# Fitting a minibinder to glutathione transferase

This site on glutathione transferase offers few partners for hydrogen bonds or salt bridges. Its helices and loops expose mostly nonpolar side chains, so the problem is to cover an oily, uneven surface with groups of matching shape.

Target: MIVVHHLNNSRSQRILWLLEELALPYEIRRYQRQATMLAPETLRKVHPLGKAPVITDGDRVIAESGAILEYLAERYDRQHLLSPQNEEAKLESRYWLHYAEGSLMPLVVMRLIFSRMGKPPVPWLLRPVGAAFGNGVRKGFIDKQLATHRQFIEQHLAHRAWFAGEQLSLADIQMSFPIQGLAARGGLKEMPATQAWLDKVTRRPAWQRAIQQGGELDLTGSDN

Starting binder, 90 residues in three helices: SFIESFFNSMKKFEEKAEKADDEEDVEEIMEKFMKFLMKMFKEFIDEVGGDDDDSGSDQKEMVKFMKDMFKAMMKAVKEFLKKRRRRKRQ

Co-folded model of the target and the binder:
């Protein structure tokens, strides 16, 4: 039995989407983030680092979203629904799978953190300093870096139905989380191909079932 | 993770902020916070910038950016302390 150890507003959403696309049976064990934004102690009992996403499949504990996606597809995607057979599509799927977590997510996460340097949990006394720093880093470095990535993604999708070509793949699953991060913090302005891709993703019945099971993401940071 | 480290550090700074009584205490904690932020940013830059791109032009521009960031934070400290001095005199 596959068990998804799910945190709200976490990268686990991608795992739920994959399981729905493959029509695999699974259970969700839900965990709540502490006020410190730390994962709860009960999640550390499943995996020592206490980070989502984590799955259990019988006696196996598998962490890291990319490793989980590849494990599930290799083991259970018998019809190759997410496993393109074309050599070029395989290479592109592998590239975007690693690009999502290695190149894009650090910028998305850091933009969120720097946007909060003048807000809680920063001590009241230090917020003027935090705001000056966060605004400067965001405007002077992070947003400039993201502009390059936005253009790169948009140009790629302008000529493709999916990230790895004509077939949905693990690349699309993995990219769905950081793209939602981009959309939440400035929209997908000047990215019509990327917006069209996201619209296709969110219209898939499997995506909608995954959202129903795991909830929607709020990546704006505005709730504080 | 980076987020976890940040939140743990904010807890430590909150404890120090609660103990700050006079202007020297406030200046000290603000200076420590500025150093923390610059270190955090340096570590972030090292993570995303890669080690392969060491052109003199790129390095010089980053040094200028970090200097400008430090100046912006120093300005915020001075404005805060100026407002704090006015309130104490009243």
């Amino acid at each position: 039995m596959i068990v998804v150890h799910h945190l709200n507003n976490s990268r686990s959403q991608r795992i739920l989407w994959l399981l729905e696309e493959l029509a695999l049976p699974y259970e969700i064990r839900r965990y709540q983030r502490q006020a410190t934004m730390l994962a709860p102690e009960t999640l550390r009992k499943v995996h020592p680092l206490g980070k989502a996403p984590v799955i259990t499949d019988g006696d196996r504990v598998i962490a890291e979203s990319g490793a989980i996606l590849e494990y599930l597809a290799e083991r259970y995607d018998r019809q190759h629904l997410l496993s393109p057979q074309n050599e070029e599509a395989k290479l592109e799927s592998r590239y975007w799978l690693h690009y999502a977590e290695g190149s894009l997510m650090p910028l998305v996460v850091m933009r969120l953190i720097f946007s909060r340097m003048g807000k809680p949990p920063v001590p009241w006394l230090l917020r003027p300093v935090g705001a000056a720093f966060g605004n400067g880093v965001r405007k002077g470095f992070i947003d400039k870096q993201l502009a390059t990535h936005r253009q790169f993604i948009e140009q790629h999708l302008a000529h493709r139905a999916w990230f790895a070509g004509e077939q949905l793949s693990l690349a699309d699953i993995q990219m769905s989380f950081p793209i939602q991060g981009l959309a939440a913090r400035g929209g997908l302005k000047e990215m019509p191909a990327t917006q069209a891709w996201l619209d296709k993703v969110t219209r898939r019945p499997a995506w909608q079932r995954a959202i129903q099971q795991g909830g929607e993401l709020d990546l704006t940071g505005s709730d504080n | 993770s980076f987020i976890e480290s940040f939140f743990n550090s904010m807890k430590k700074f909150e404890e120090k902020a609660e103990k700050a009584d006079d202007e020297e205490d406030v200046e000290e904690i603000m200076e420590k916070f500025m150093k923390f932020l610059m270190k955090m940013f340096k570590e972030f830059i090292d993570e995303v910038g890669g080690d392969d791109d060491d052109s003199g032009s790129d390095q010089k521009e980053m040094v200028k950016f970090m200097k400008d960031m430090f100046k912006a934070m120093m300005k915020a400290v001075k404005e805060f302390l100026k407002k704090r001095r006015r309130r104490k005199r009243q």

All structures and binding outcomes here are computed, and none has been tested experimentally. Each round alters the template, meaning the best binder so far.

## Round 1

The binder's Val26 to Ile (helix 2) accompanies Phe65 to Ile (helix 3). Val26 touches target Leu125, and Phe65 covers target Gly136 and Gly140.

The pair leaves predicted binding about the same, and the template stays. Ile26 keeps Leu125, while Ile65 only grazes Gly140, so that coverage may be expendable or offset elsewhere.

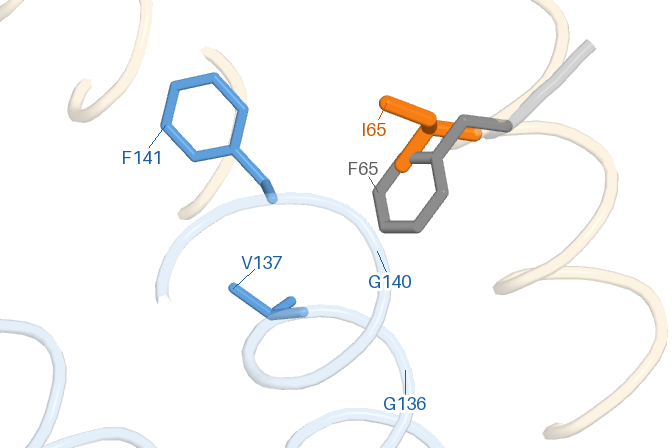
Phe65 to Ile near target Gly136 and Gly140, with the old side chain gray, the new one orange and target residues blue. These views use one predicted model apiece and draw its polar contacts as dashes; the text goes by what most predictions agree on, which may be fewer bonds.

## Round 2

The substitutions are Ser1 to Gly, Phe2 to Met (helix 1) and Val48 to Met (helix 2). The original residues respectively brush target Lys51, touch Met110 and Ile113, and touch Phe141.

Predicted affinity improves, and this variant becomes the template. Positions 1 and 2 keep their partners, while Met48 exchanges Phe141 for target Leu107. Methionine's longer, flexible chain may fit better than valine, though its effect is not isolated.

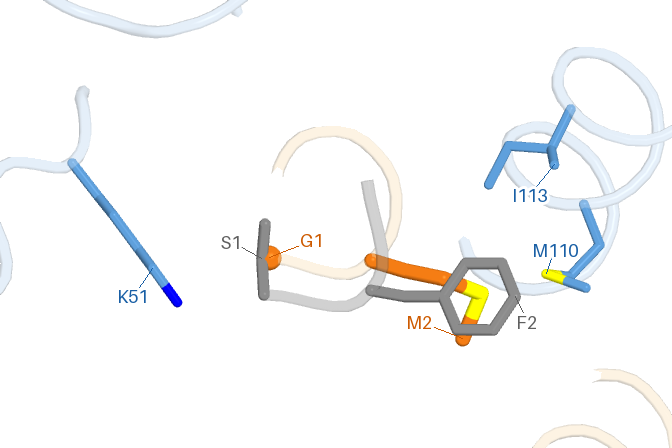
Phe2 to Met and Ser1 to Gly beside target Lys51, Met110 and Ile113.

## Round 3

Phe7 to Tyr (helix 1) joins Met40 to Phe (helix 2). Phe7 rests on target Thr36, Met37 and Pro121, and Met40 on Phe114 and Met117.

The variant is a better binder in the prediction, and both substitutions carry forward. Tyr7 keeps the same partners, while Phe40 adds target Met110 and Ile113. Its broad ring plausibly fills this nonpolar patch more fully, although tyrosine may also contribute.

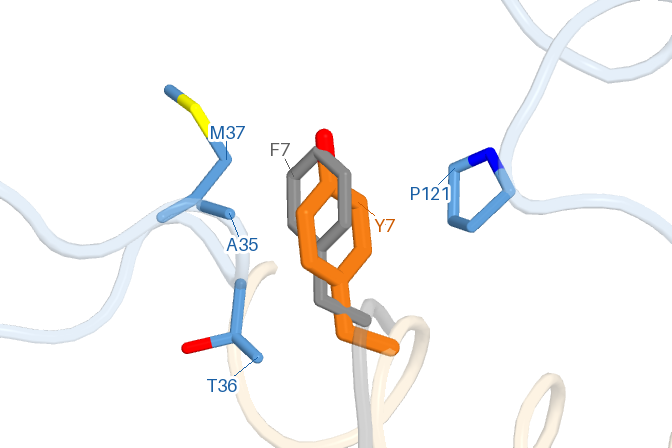
Phe7 to Tyr among target Thr36, Met37 and Pro121.

## Round 4

Helix 2 receives Met30 to Gln, Leu37 to Gly and Phe41 to Leu. Met30 touches target Leu125, Leu37 touches Met117 and Phe133, and Phe41 spans Phe114, Phe133, Val137 and Phe141.

The set is predicted to fall far below the template. Gln30 moves to target Leu126 and Val129, Gly37 scarcely reaches Phe133, and Leu41 loses Phe141. The smaller residues probably leave gaps, and glycine may also loosen the helix.

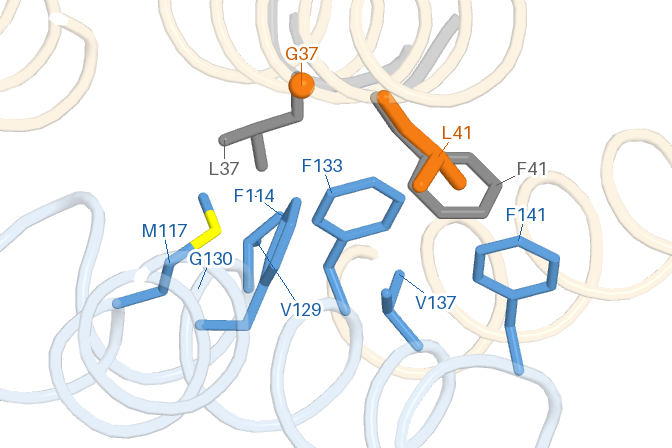
Phe41 to Leu and Leu37 to Gly near target Met117, Phe133 and Phe141.

## Round 5

Phe41 to Leu comes with Ala17 to Ser (helix 1) and Gln59 to Lys (helix 3). Phe41 sits among the target's phenylalanines, Ala17 grazes Pro123 and Leu125, and Gln59 has no lasting partner.

This binder is expected to stick far less well than the template. Leu41 loses target Phe114 and Phe141, Ser17 remains marginal, and Lys59 stays clear. Lost aromatic packing is a likely contributor.

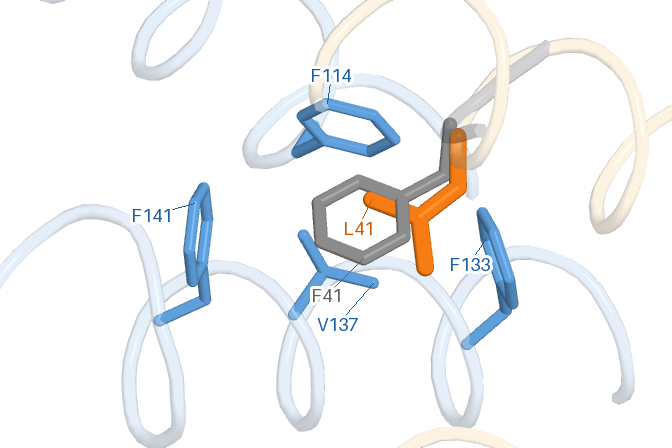
Phe41 to Leu amid target Phe114, Phe133, Val137 and Phe141.

## Round 6

Phe33 to Tyr (helix 2) pairs with Phe80 to Trp (helix 3). Phe33 lies on target Val122, Leu126, Val129 and Gly130, and Phe80 on Trp124, Leu125 and Pro128.

The pair weakens predicted binding and is dropped. Both rings keep their partners, and Tyr33 adds a hydrogen bond to the backbone of target Met117. The contacts do not explain the decline, though burying a hydroxyl can cost more than its bond repays.

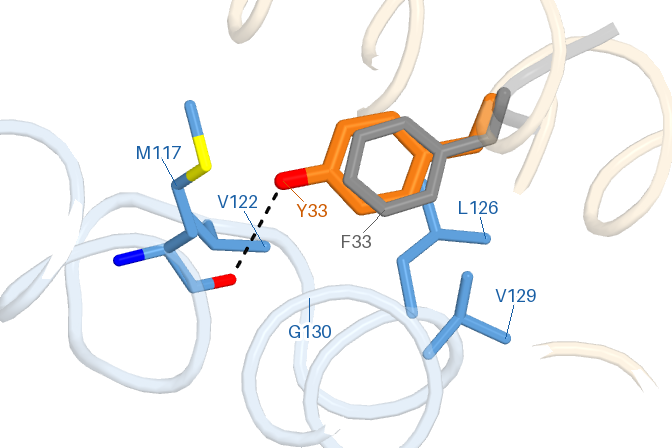
Phe33 to Tyr near target Met117, Val122, Leu126 and Val129.

## Round 7

The substitutions are Phe6 to Asn, Tyr7 to Phe and, in helix 2, Phe44 to Trp. Phe6 contacts target Ile113, Met117 and Val122, Tyr7 contacts Thr36, Met37 and Pro121, and Phe44 contacts Met110.

Predicted affinity drops sharply, and the template stays. Trp44 adds target Phe114, Phe141 and Ile142, but Asn6 loses steady contact and Phe7 retains only Thr36. Since Phe7 reached all its partners in the starting binder, the small, polar Asn6 may be what unsettles helix 1.

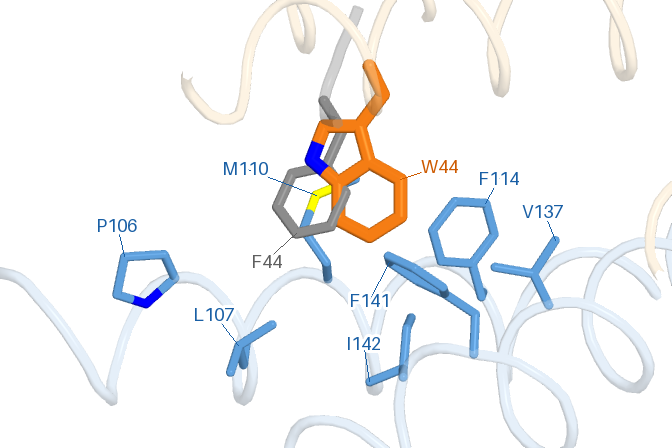
Phe44 to Trp near target Met110, Phe114, Phe141 and Ile142.

## Round 8

Leu37 to Gly and Phe41 to Leu are tried with Met30 intact. The original residues share target Phe133 and extend toward Met117 and Phe141, respectively.

The variant is modeled as a much poorer binder than the template. Gly37 merely brushes target Phe114 and Phe133, and Leu41 keeps only Val137. Round 4's loss therefore does not require Gln30, as shrinking these helical neighbors suffices.

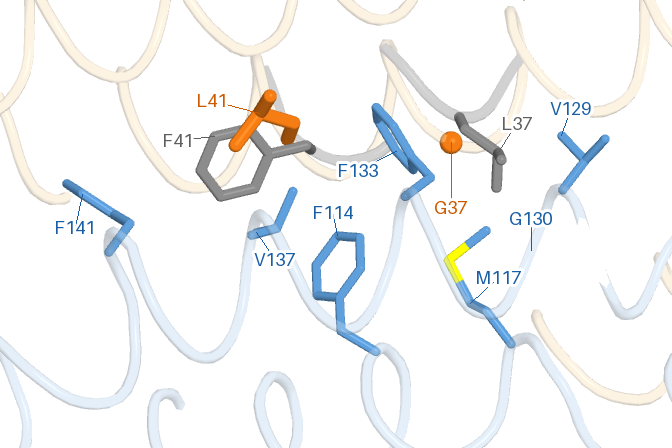
Phe41 to Leu and Leu37 to Gly facing target Phe114, Phe133 and Val137.

## Round 9

Ala17 to Ser and Phe41 to Leu now accompany Asp58 to Gln (helix 3). Ala17 skims target Pro123 and Leu125, Phe41 meets the aromatic cluster, and Asp58 has no stable contact.

The set is predicted to underperform the template. Leu41 again loses target Phe114 and Phe141, supporting a preference for the ring, while Gln58 gains no partner. The contacts leave unclear why the loss is milder than in round 5.

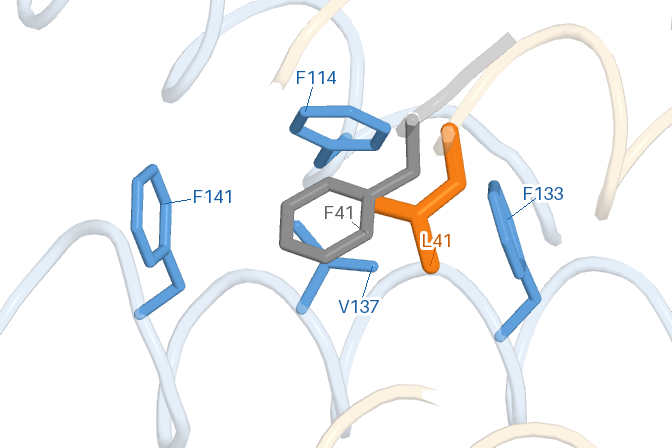
Phe41 to Leu beside target Phe114, Phe133, Val137 and Phe141.

## Round 10

Leu37 to Gly pairs with Ala72 to Ile (helix 3). Leu37 bridges target Met117 and Phe133, while Ala72 just reaches Ala132.

This binder is expected to hold far more weakly than the template. Gly37 makes only glancing contacts, and Ile72 has no steady ones. The binder's Phe40 also loses target Met117, as in every Gly37 variant, suggesting that leucine supports neighboring packing.

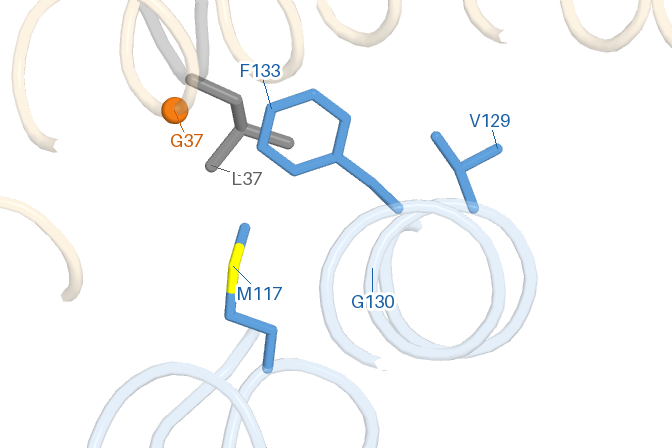
Leu37 to Gly near target Met117 and Phe133.

## Round 11

Val26 to Leu joins Phe80 to Trp. Both original residues touch target Leu125, and Phe80 also meets Trp124 and Pro128.

The pair greatly weakens predicted binding and is discarded. Both new side chains only skim Leu125. Trp80 kept its contacts in round 6, so the trouble may lie in Leu26's shape or in crowding between the pair.

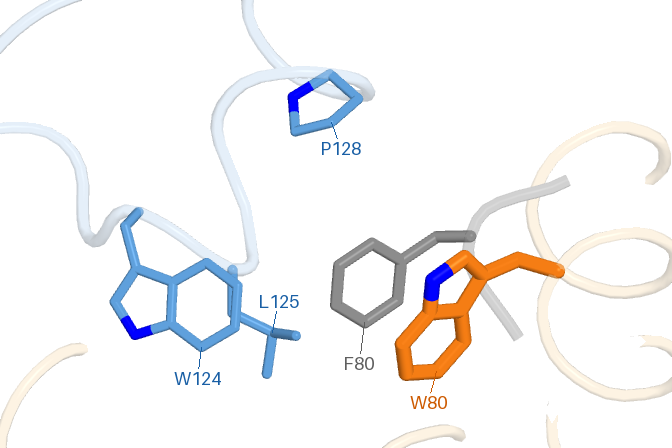
Phe80 to Trp beside target Trp124, Leu125 and Pro128.

## Round 12

Helix 2 takes Lys35 to Pro and Phe44 to Asp, and helix 3 takes Lys60 to Ala. Only Phe44 has a steady partner, target Met110.

Predicted affinity is severely compromised, so the template stays. No reliable bound arrangement emerges, leaving the new contacts unknown. Proline could break the helix, and aspartate would bring charge to an oily patch.

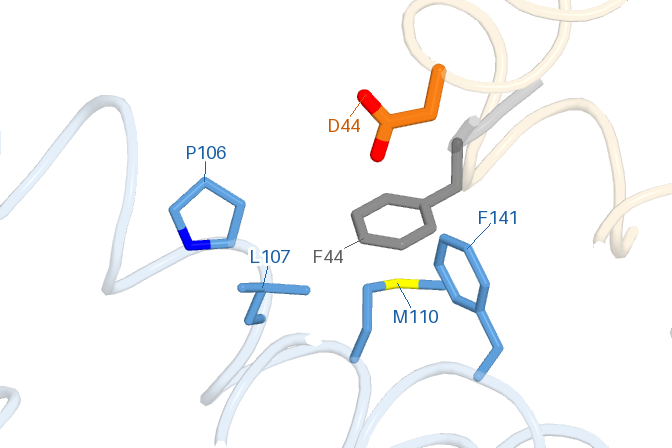
Phe44 to Asp near target Leu107, Met110 and Phe141, with the variant laid onto the template's pose.

## Round 13

Glu4 to Tyr and Met10 to Trp (helix 1) accompany Met30 to Leu. Glu4 touches target Leu38, Met10 touches Pro121 and Val122, and Met30 touches Leu125.

The variant is computed to bind much worse than the template. Tyr4 loses Leu38, Trp10 trades Pro121 for Met117, and Leu30 keeps Leu125. The binder's Ile3 and Phe6 also lose contacts, suggesting that the bulky rings disturb helix 1.

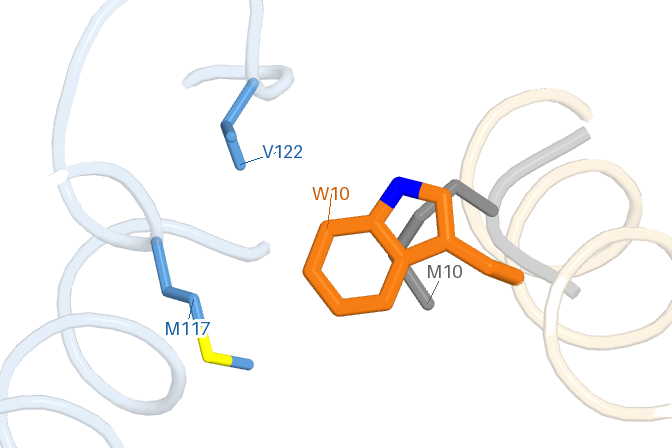
Met10 to Trp near target Met117 and Val122, with the template laid onto the new pose.

## Round 14

Val26 to Gln and Met48 to Asp alter opposite ends of helix 2, where the original residues touch target Leu125 and Leu107, respectively.

The set trails the template in predicted binding. Gln26 keeps Leu125, but Asp48 has no steady partner. A short, charged side chain probably cannot replace methionine against leucine, though Gln26 may share responsibility.

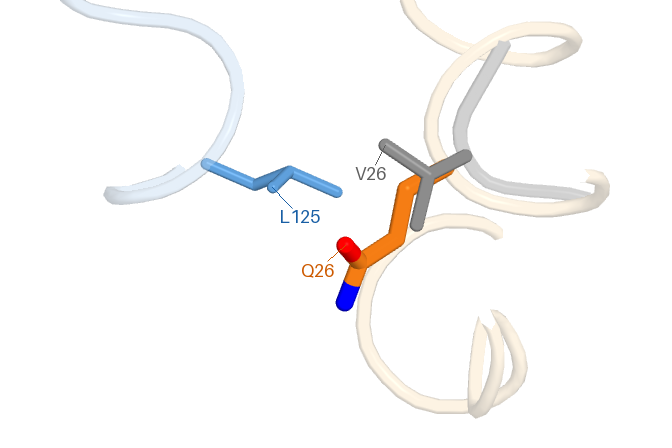
Val26 to Gln beside target Leu125.

## Round 15

Glu14 to Tyr and Ala17 to Val (helix 1) join Ile45 to Met (helix 2). Glu14 contacts target Pro123, Ala17 grazes Pro123 and Leu125, and Ile45 contacts Phe141.

This binder is expected to attach far less well than the template. Tyr14 adds target Val122 and Leu126, Val17 brushes Leu126, and Met45 keeps Phe141. However, the binder shifts and its Ile3, Glu4 and Phe6 lose contacts, perhaps displaced by the added bulk.

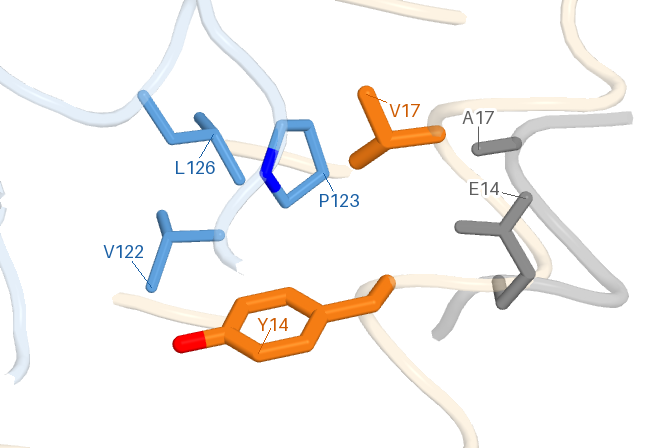
Glu14 to Tyr and Ala17 to Val near target Val122, Pro123 and Leu126, with the template laid onto the new pose.

## What the target asks of a binder

The best design comes from round 3 and carries Gly1, Met2, Tyr7, Phe40 and Met48. It is predicted to bind better than the starting binder, with a confidently modeled interface.

Final sequence: GMIESFYNSMKKFEEKAEKADDEEDVEEIMEKFMKFLMKFFKEFIDEMGGDDDDSGSDQKEMVKFMKDMFKAMMKAVKEFLKKRRRRKRQ

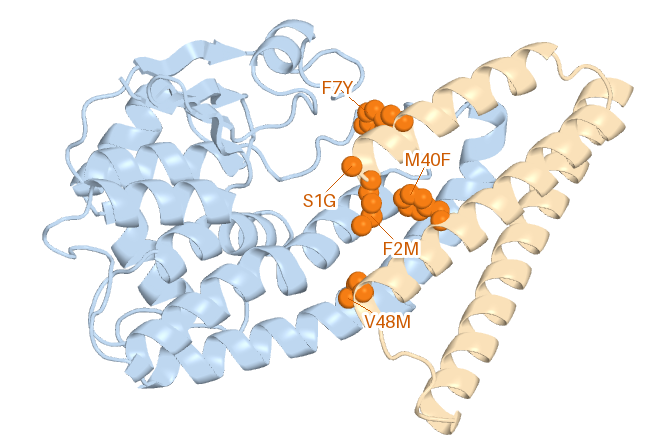
The final complex, with the target pale blue, the binder pale orange and side chains that differ from the start as orange spheres.

The predictions favor a nonpolar face centered on binder helix 2, with Leu37 against target Met117 and Phe133, Phe40 over Met110 through Met117, and Phe41 among the target's phenylalanines. Binder Phe44 and Met48 extend this face to target Met110 and Leu107. They also favor binder Phe6, Tyr7 and Met10 along the target's Pro121 and Val122, and phenylalanines at binder positions 33 and 80.

Because substitutions came in groups, individual assignments remain inferences. The modeled results argue against shrinking binder positions 6, 37 and 41, placing aspartate at 44 or 48, putting proline or glycine within helix 2, and adding bulky rings at 4, 10 or 14. An added contact appears useful only when the surrounding packing can accommodate it.